The target was a Rha family transcriptional regulator from Pseudomonas.

Target sequence: MENFEKAIHDEVIAHGGTDLAKSMGVNRTRLLDCANPNREEHRMNLQMFGLVLAHVPEEGRRRILRSLLGEYGYDLVARATPRAEAPLQALVGLLAEVGDVTRELHDALEDNRITQFEKATLSRSISEIRSAVEVLEHSVKVA

Starting minibinder sequence: PPRFSRAVVRSHLAAAAMVGRRREQLTPLARRRFAAFARNVERIAGRHPPAFRREARRILRRAVQ

All structures and outcomes described here were predicted by computation, not measured, and real binding may differ.

The first design carried Asn40Tyr, in the binder's second helix, and ranked lower than the starting sequence. Asn40 had rested against the target's Gly99 and Arg103, hydrogen bonding to Asp100, Arg103 and the backbone of Gly99. With tyrosine, the binder could not be placed reliably on the target. The ring was probably too large for so close an approach. The starting sequence remained the template, meaning the best design so far and the basis for the next mutation.

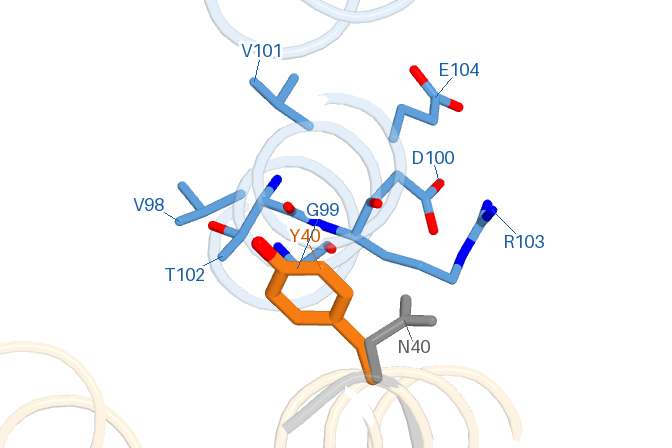
Asn40Tyr overlaid on the starting pose near target residues Gly99, Asp100 and Arg103, with the old side chain gray, the new one orange and the target's residues blue. Throughout, dashed lines are the polar contacts of just the one model drawn; the text goes by what most predictions agree on, which may be fewer bonds.

Phe34Ile, also in the second helix, left the ranking about where it was. Both phenylalanine and isoleucine only grazed the target's Val92, which suggested that the aromatic ring added little to the interface. The binder's Arg33 came to lie against target Gly93, with no evident benefit, and the mutation was not kept.

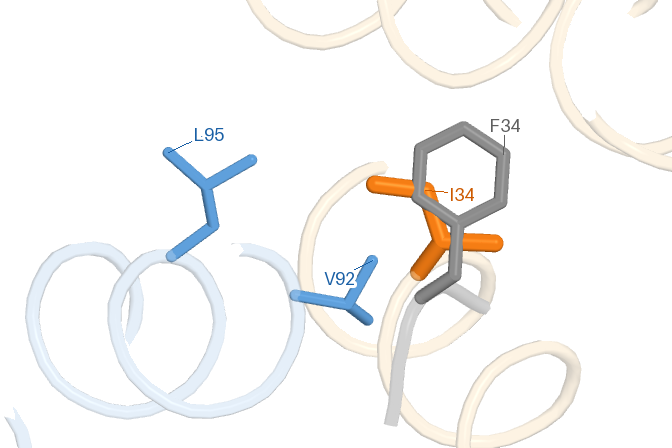
Phe34Ile, shown with Val92 and Leu95 of the target.

With Phe34Leu at the same position, the design ranked higher and became the template. Leucine, too, only brushed target Val92, but elsewhere the binder's Arg22 met target Leu88 and its Arg33 met target Gly93. Since the Arg33 contact had also appeared with isoleucine, it was unlikely to explain the gain alone. Leucine suits a helix better than isoleucine and is smaller than phenylalanine, so it may have helped the binder's helices settle against the target.

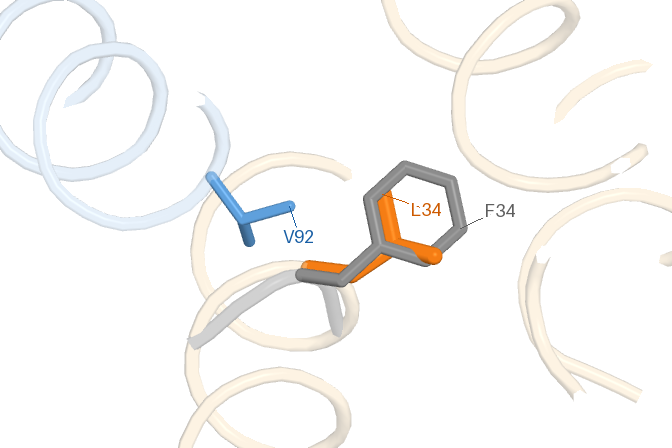
Phe34Leu beside the target's Val92.

Ala30Ser, early in the second helix, ranked higher than the template. Serine kept alanine's contact with target Val92 and added a hydrogen bond to target Gln89, although the binder's Asn40 lost its bond to the backbone of target Gly99. The hydroxyl seemed to give the glutamine a polar partner while adding little bulk. Ser30 was carried forward with Leu34.

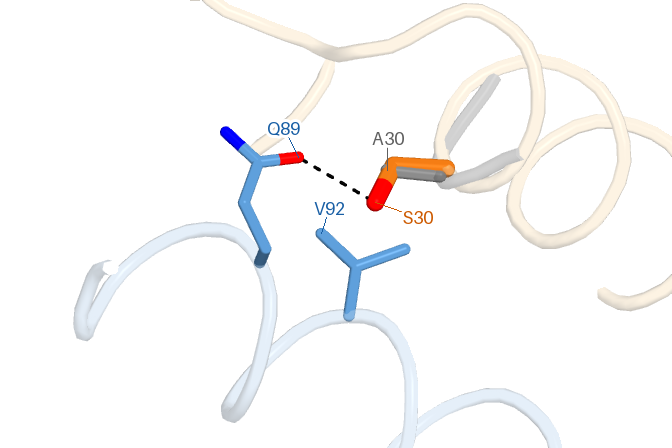
Ala30Ser with target residues Gln89 and Val92.

Reversing a charge in the second helix with Arg39Asp made no appreciable difference to the ranking. Neither side chain held a consistent contact with the target. Farther away, binder Arg3 gained a salt bridge to target Glu110, while binder Phe4 lost touch with target Leu105. The template kept Arg39.

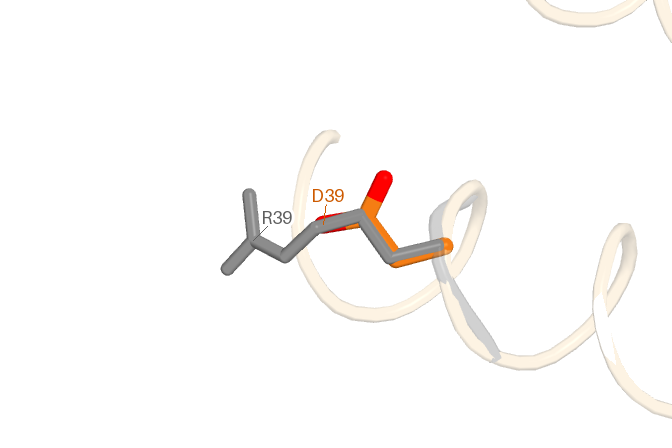
Arg39Asp on the binder, with no target residue near enough to be drawn.

The Asn40Ser design ranked level with the template and was set aside. Serine still sat against the target's Gly99 and Arg103 and still hydrogen bonded to Arg103, but it traded the bond to Asp100 for one to the Gly99 backbone. A small polar residue could apparently do asparagine's job where the bulky tyrosine could not.

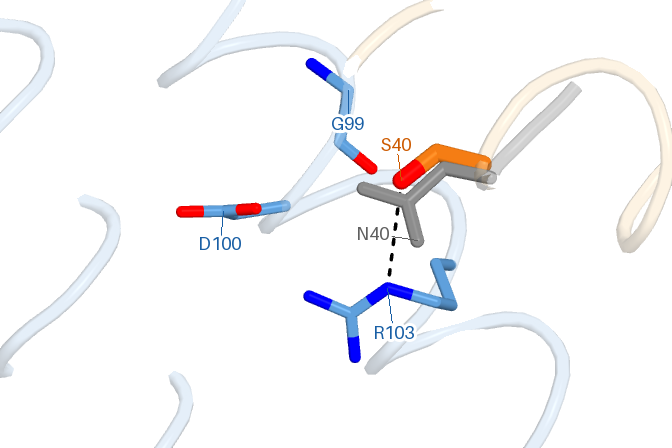
Asn40Ser opposite Gly99, Asp100 and Arg103 of the target.

Phe37Tyr, in the middle of the second helix, ranked lower, so phenylalanine stayed. Either ring lay against the target's Leu95 and Gly99, and binder Asn40 even regained its bond to the Gly99 backbone. However, binder His12 lost its hydrogen bond and packing with target Thr102, and binder Phe4 parted from target Leu105. Making room for the added hydroxyl may have shifted the binder enough to disturb these contacts.

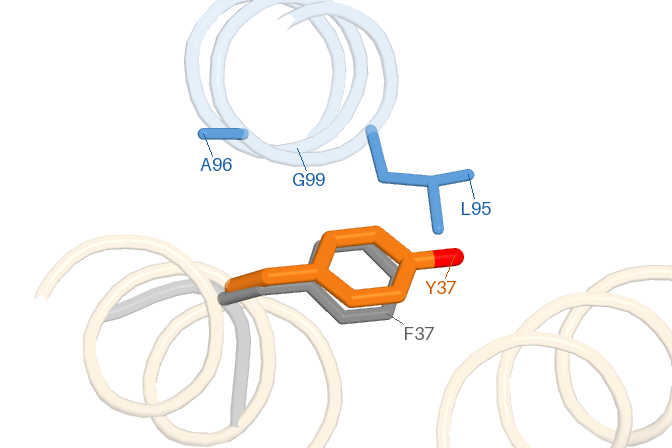
Phe37Tyr with the target's Leu95, Ala96 and Gly99.

Arg43His, farther along the second helix, moved the design higher in the ranking. Arginine had formed a salt bridge with target Asp107 while lying against target Arg103, another positive side chain. Histidine packed against both residues and hydrogen bonded to both. A largely neutral ring plausibly suited this oppositely charged pair because it could engage the aspartate without repelling the arginine. His43 joined the template.

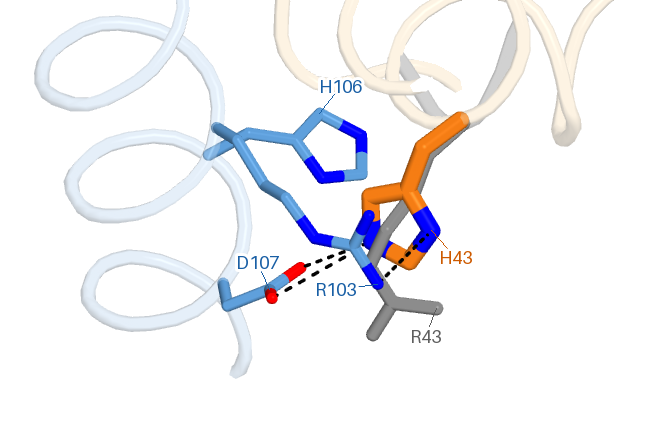
Arg43His near target residues Arg103, His106 and Asp107.

In the first helix, His12Asn gave a lower-ranking design and was dropped. Histidine had both leaned on target Thr102 and hydrogen bonded to it, whereas asparagine made no lasting contact with the target, probably because it was too short. Binder Ile44 also lost its contact with target Arg103. As with Phe37Tyr, the bond from binder Asn40 to the target's Gly99 backbone returned without making up for the losses.

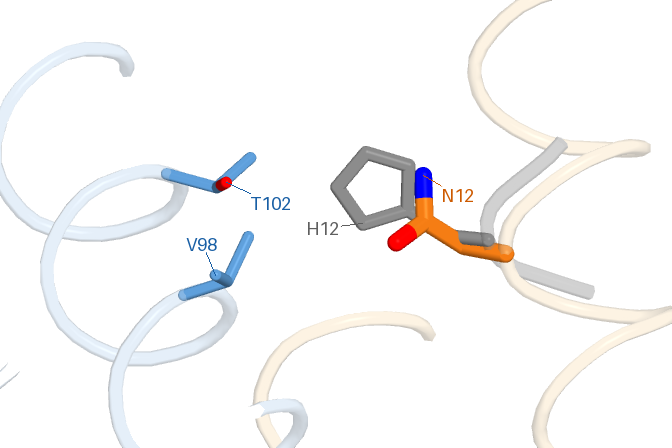
His12Asn alongside the target's Val98 and Thr102.

Arg39Asp was tried again, now on the template containing His43, and the ranking again hardly moved. Arginine and aspartate each made only marginal contact with target Arg103. The position seemed too peripheral for its charge to matter, and the template was left as it was.

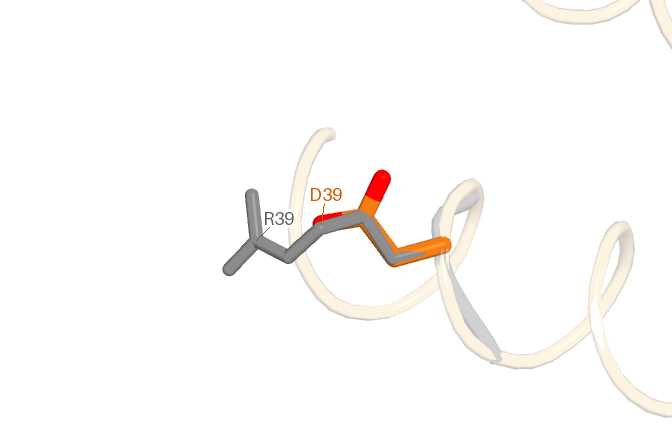
Arg39Asp in close-up, with no target residue within drawing range.

Leu26Ile, in the loop between the binder's helices, ranked far lower. Isoleucine kept leucine's contact with target Leu88 and also touched target Gln89, but the neighboring binder residue, Thr27, lost its side-chain hydrogen bond and packing with Gln89. Isoleucine branches closer to the backbone than leucine and may have distorted the loop, although the contacts alone did not account for so large a drop. Leu26 was retained.

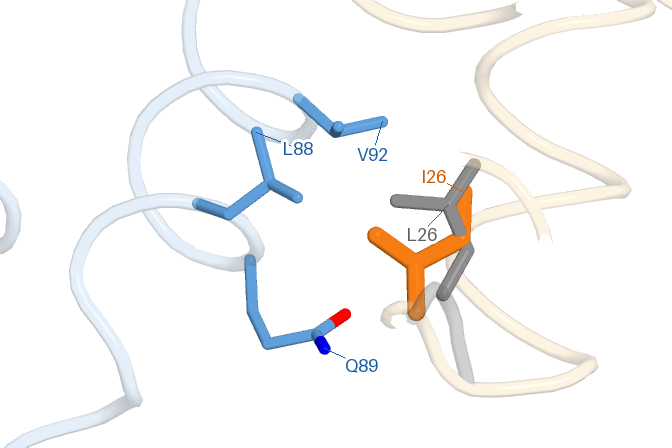
Leu26Ile with Leu88, Gln89 and Val92 of the target.

At the next loop position, Thr27Asn ranked about the same as the template and was not adopted. Asparagine gave up threonine's side-chain hydrogen bond and packing with target Gln89, while the bond from the binder's backbone to Gln89 persisted. Those side-chain contacts therefore looked dispensable, and their loss was unlikely to have been the main trouble with Leu26Ile.

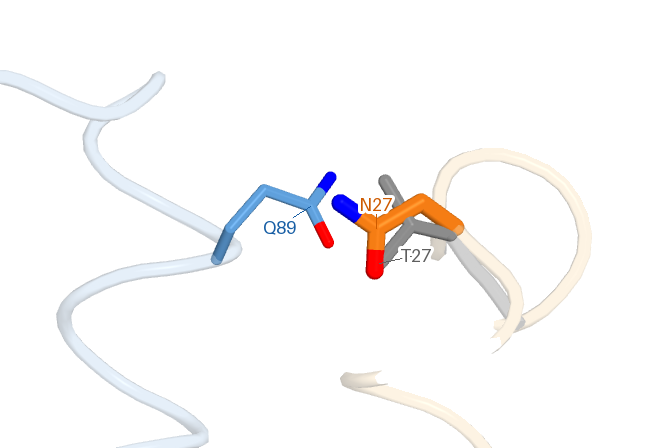
Thr27Asn next to the target's Gln89.

Ile44Thr, late in the second helix, ranked neither clearly higher nor lower. Isoleucine had touched the target's Thr102, Arg103 and His106, and threonine held on to Thr102 and His106. Binder His43 also stopped packing against target Asp107. The site appeared to tolerate a smaller, more polar residue with similar branching, but Ile44 stayed in the template.

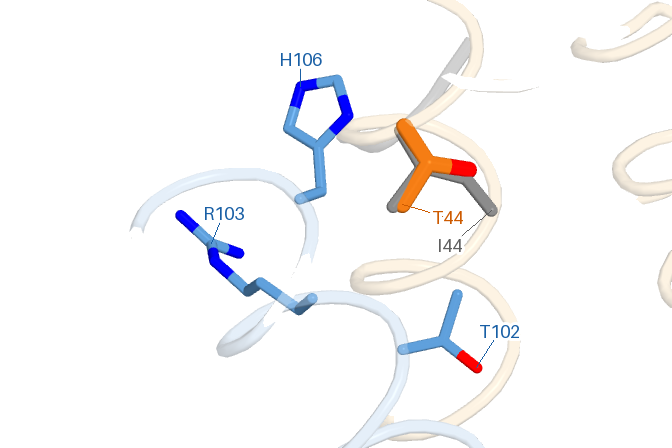
Ile44Thr among target residues Thr102, Arg103 and His106.

The design with Leu26Asn ranked much lower and was discarded. Leucine had made a hydrophobic contact with target Leu88, and with asparagine no dependable arrangement of the complex was predicted. A polar amide would be a poor partner for that leucine. Together with the isoleucine result, this suggested that the loop depended on both the shape and the nonpolar character of Leu26.

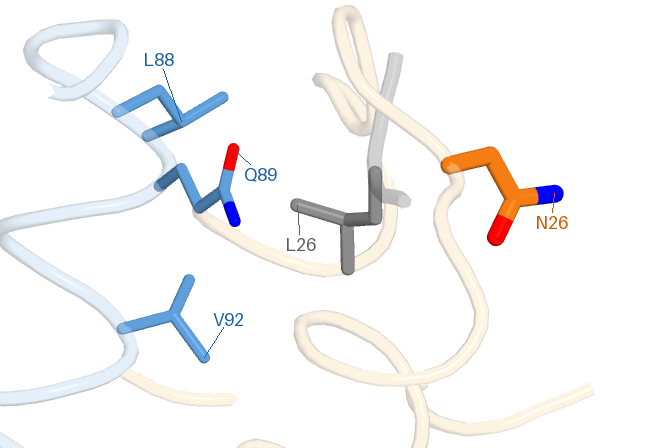
Leu26Asn, drawn with the target's Leu88, Gln89 and Val92.

Ile44Trp sent the design far lower in the ranking and was not kept. Isoleucine had fitted against Thr102, Arg103 and His106 of the target, but the tryptophan variant's placement was too uncertain for its contacts to be read. Since threonine had been tolerated, the likeliest cause was a lack of room for the large indole ring.

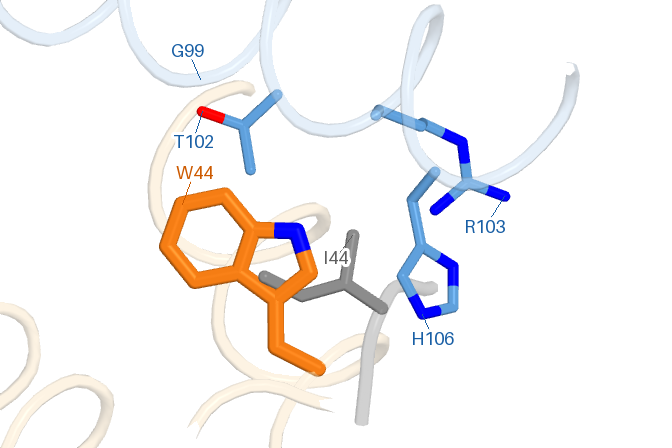
Ile44Trp with target residues Gly99, Thr102, Arg103 and His106.

With Asn40Glu, the design ranked far lower than the template, which kept asparagine. Glutamate still lay against the target's Gly99 and Arg103 and formed a salt bridge with the arginine. However, it put a negative charge beside target Asp100, where asparagine had made a hydrogen bond, and binder Ile44 lost contact with Arg103. Repulsion and extra length probably outweighed the salt bridge, consistent with only the small, neutral serine having matched asparagine here.

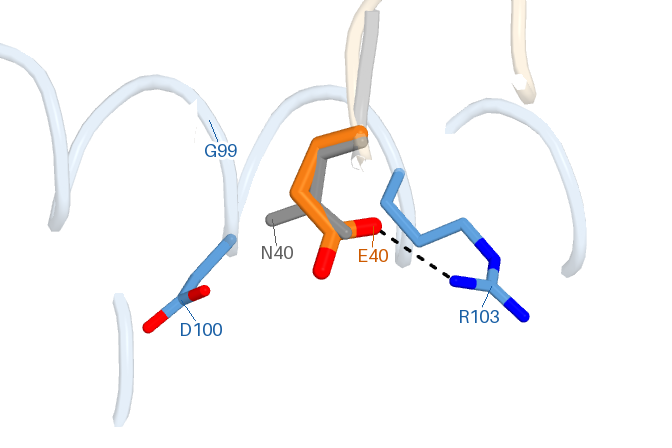
Asn40Glu facing the target's Gly99, Asp100 and Arg103.

Arg47Asp, in the loop after the second helix, ranked higher and was taken into the template. Arginine's salt bridge with target Glu110 gave way to a hydrogen bond between aspartate and target His106. Binder Arg3 also exchanged a hydrogen bond to the target backbone at Glu110 for one at His106, while binder His43 ceased packing against target Asp107. Closer engagement of His106 may have been worth more than a salt bridge between flexible side chains, and reducing the positive charge of this arginine-rich binder could also have helped.

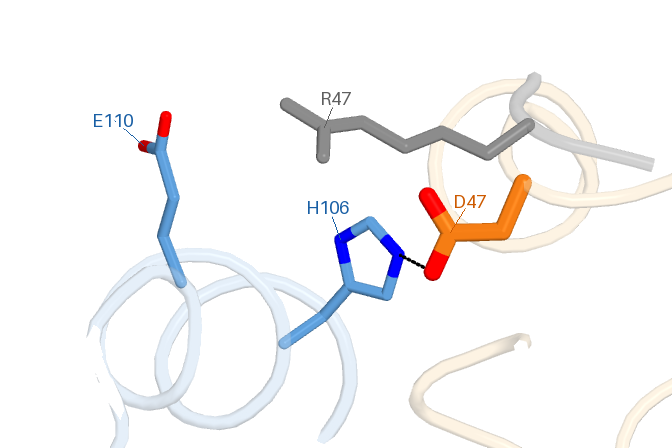
Arg47Asp with His106 and Glu110 of the target.

His43Trp produced a design that ranked on a par with the template, and histidine was retained. Tryptophan preserved the packing against target Arg103 and the hydrogen bond to target Asp107, losing the bond to Arg103 but gaining packing against Asp107. Unlike binder position 44, this site seemed to have room for a large ring, and tryptophan shared histidine's ability to donate a hydrogen bond while uncharged.

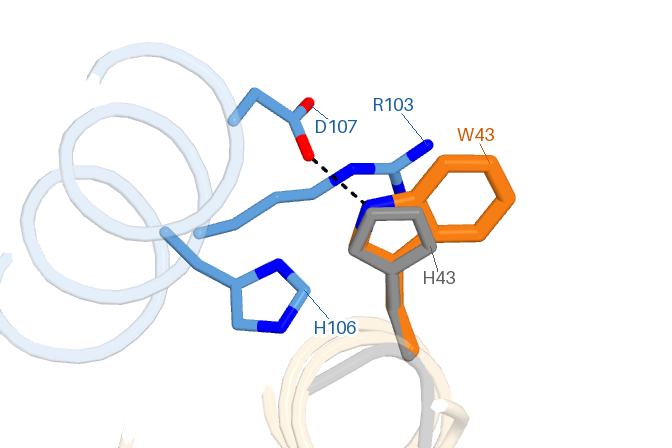
His43Trp beside the target's Arg103, His106 and Asp107.

The best design overall combined Ala30Ser, Phe34Leu, Arg43His and Arg47Asp. It ranked far higher than the start, and its interface was predicted with confidence.

Final minibinder sequence: PPRFSRAVVRSHLAAAAMVGRRREQLTPLSRRRLAAFARNVEHIAGDHPPAFRREARRILRRAVQ

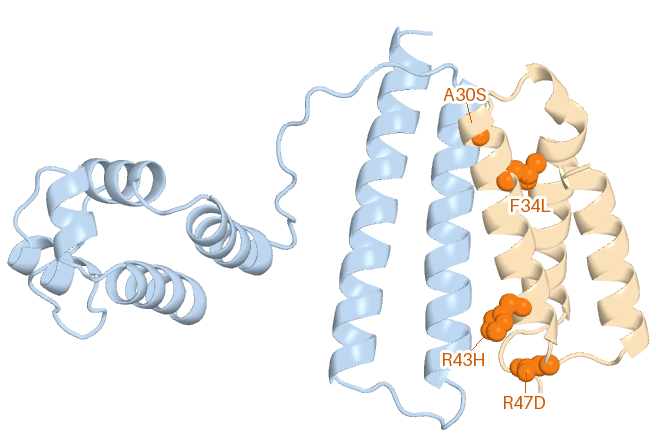
The whole final complex, with the target pale blue, the binder pale orange and the side chains that differ from the start as orange spheres.

The predictions favored a binder that followed the target helix from Leu88 to Leu109, offering hydrophobic packing at its start and more polar partners farther along. At the Leu88 end, they favored leucine at binder position 26 and serine at 30 to hydrogen bond with target Gln89. Leucine was preferred at 34, apparently for indirect reasons. In the middle, they favored binder Phe37 over target Leu95 and Gly99, binder His12 reaching target Thr102, and a small, neutral polar residue at 40, either asparagine or serine. At the far end, the preferred residues were a hydrogen-bonding ring at 43 for target Arg103 and Asp107, a compact isoleucine or threonine at 44, and aspartate at 47 for target His106. The binder's Arg3 and Phe4 also contacted this end but were never varied.

The changes to avoid, according to the predictions, were large rings at binder positions 40 and 44, a negative charge beside target Asp100, isoleucine or asparagine at 26, a hydroxyl on the ring at 37, and shortening His12 to asparagine. The charge at 39 and the choice between threonine and asparagine at 27 mattered little.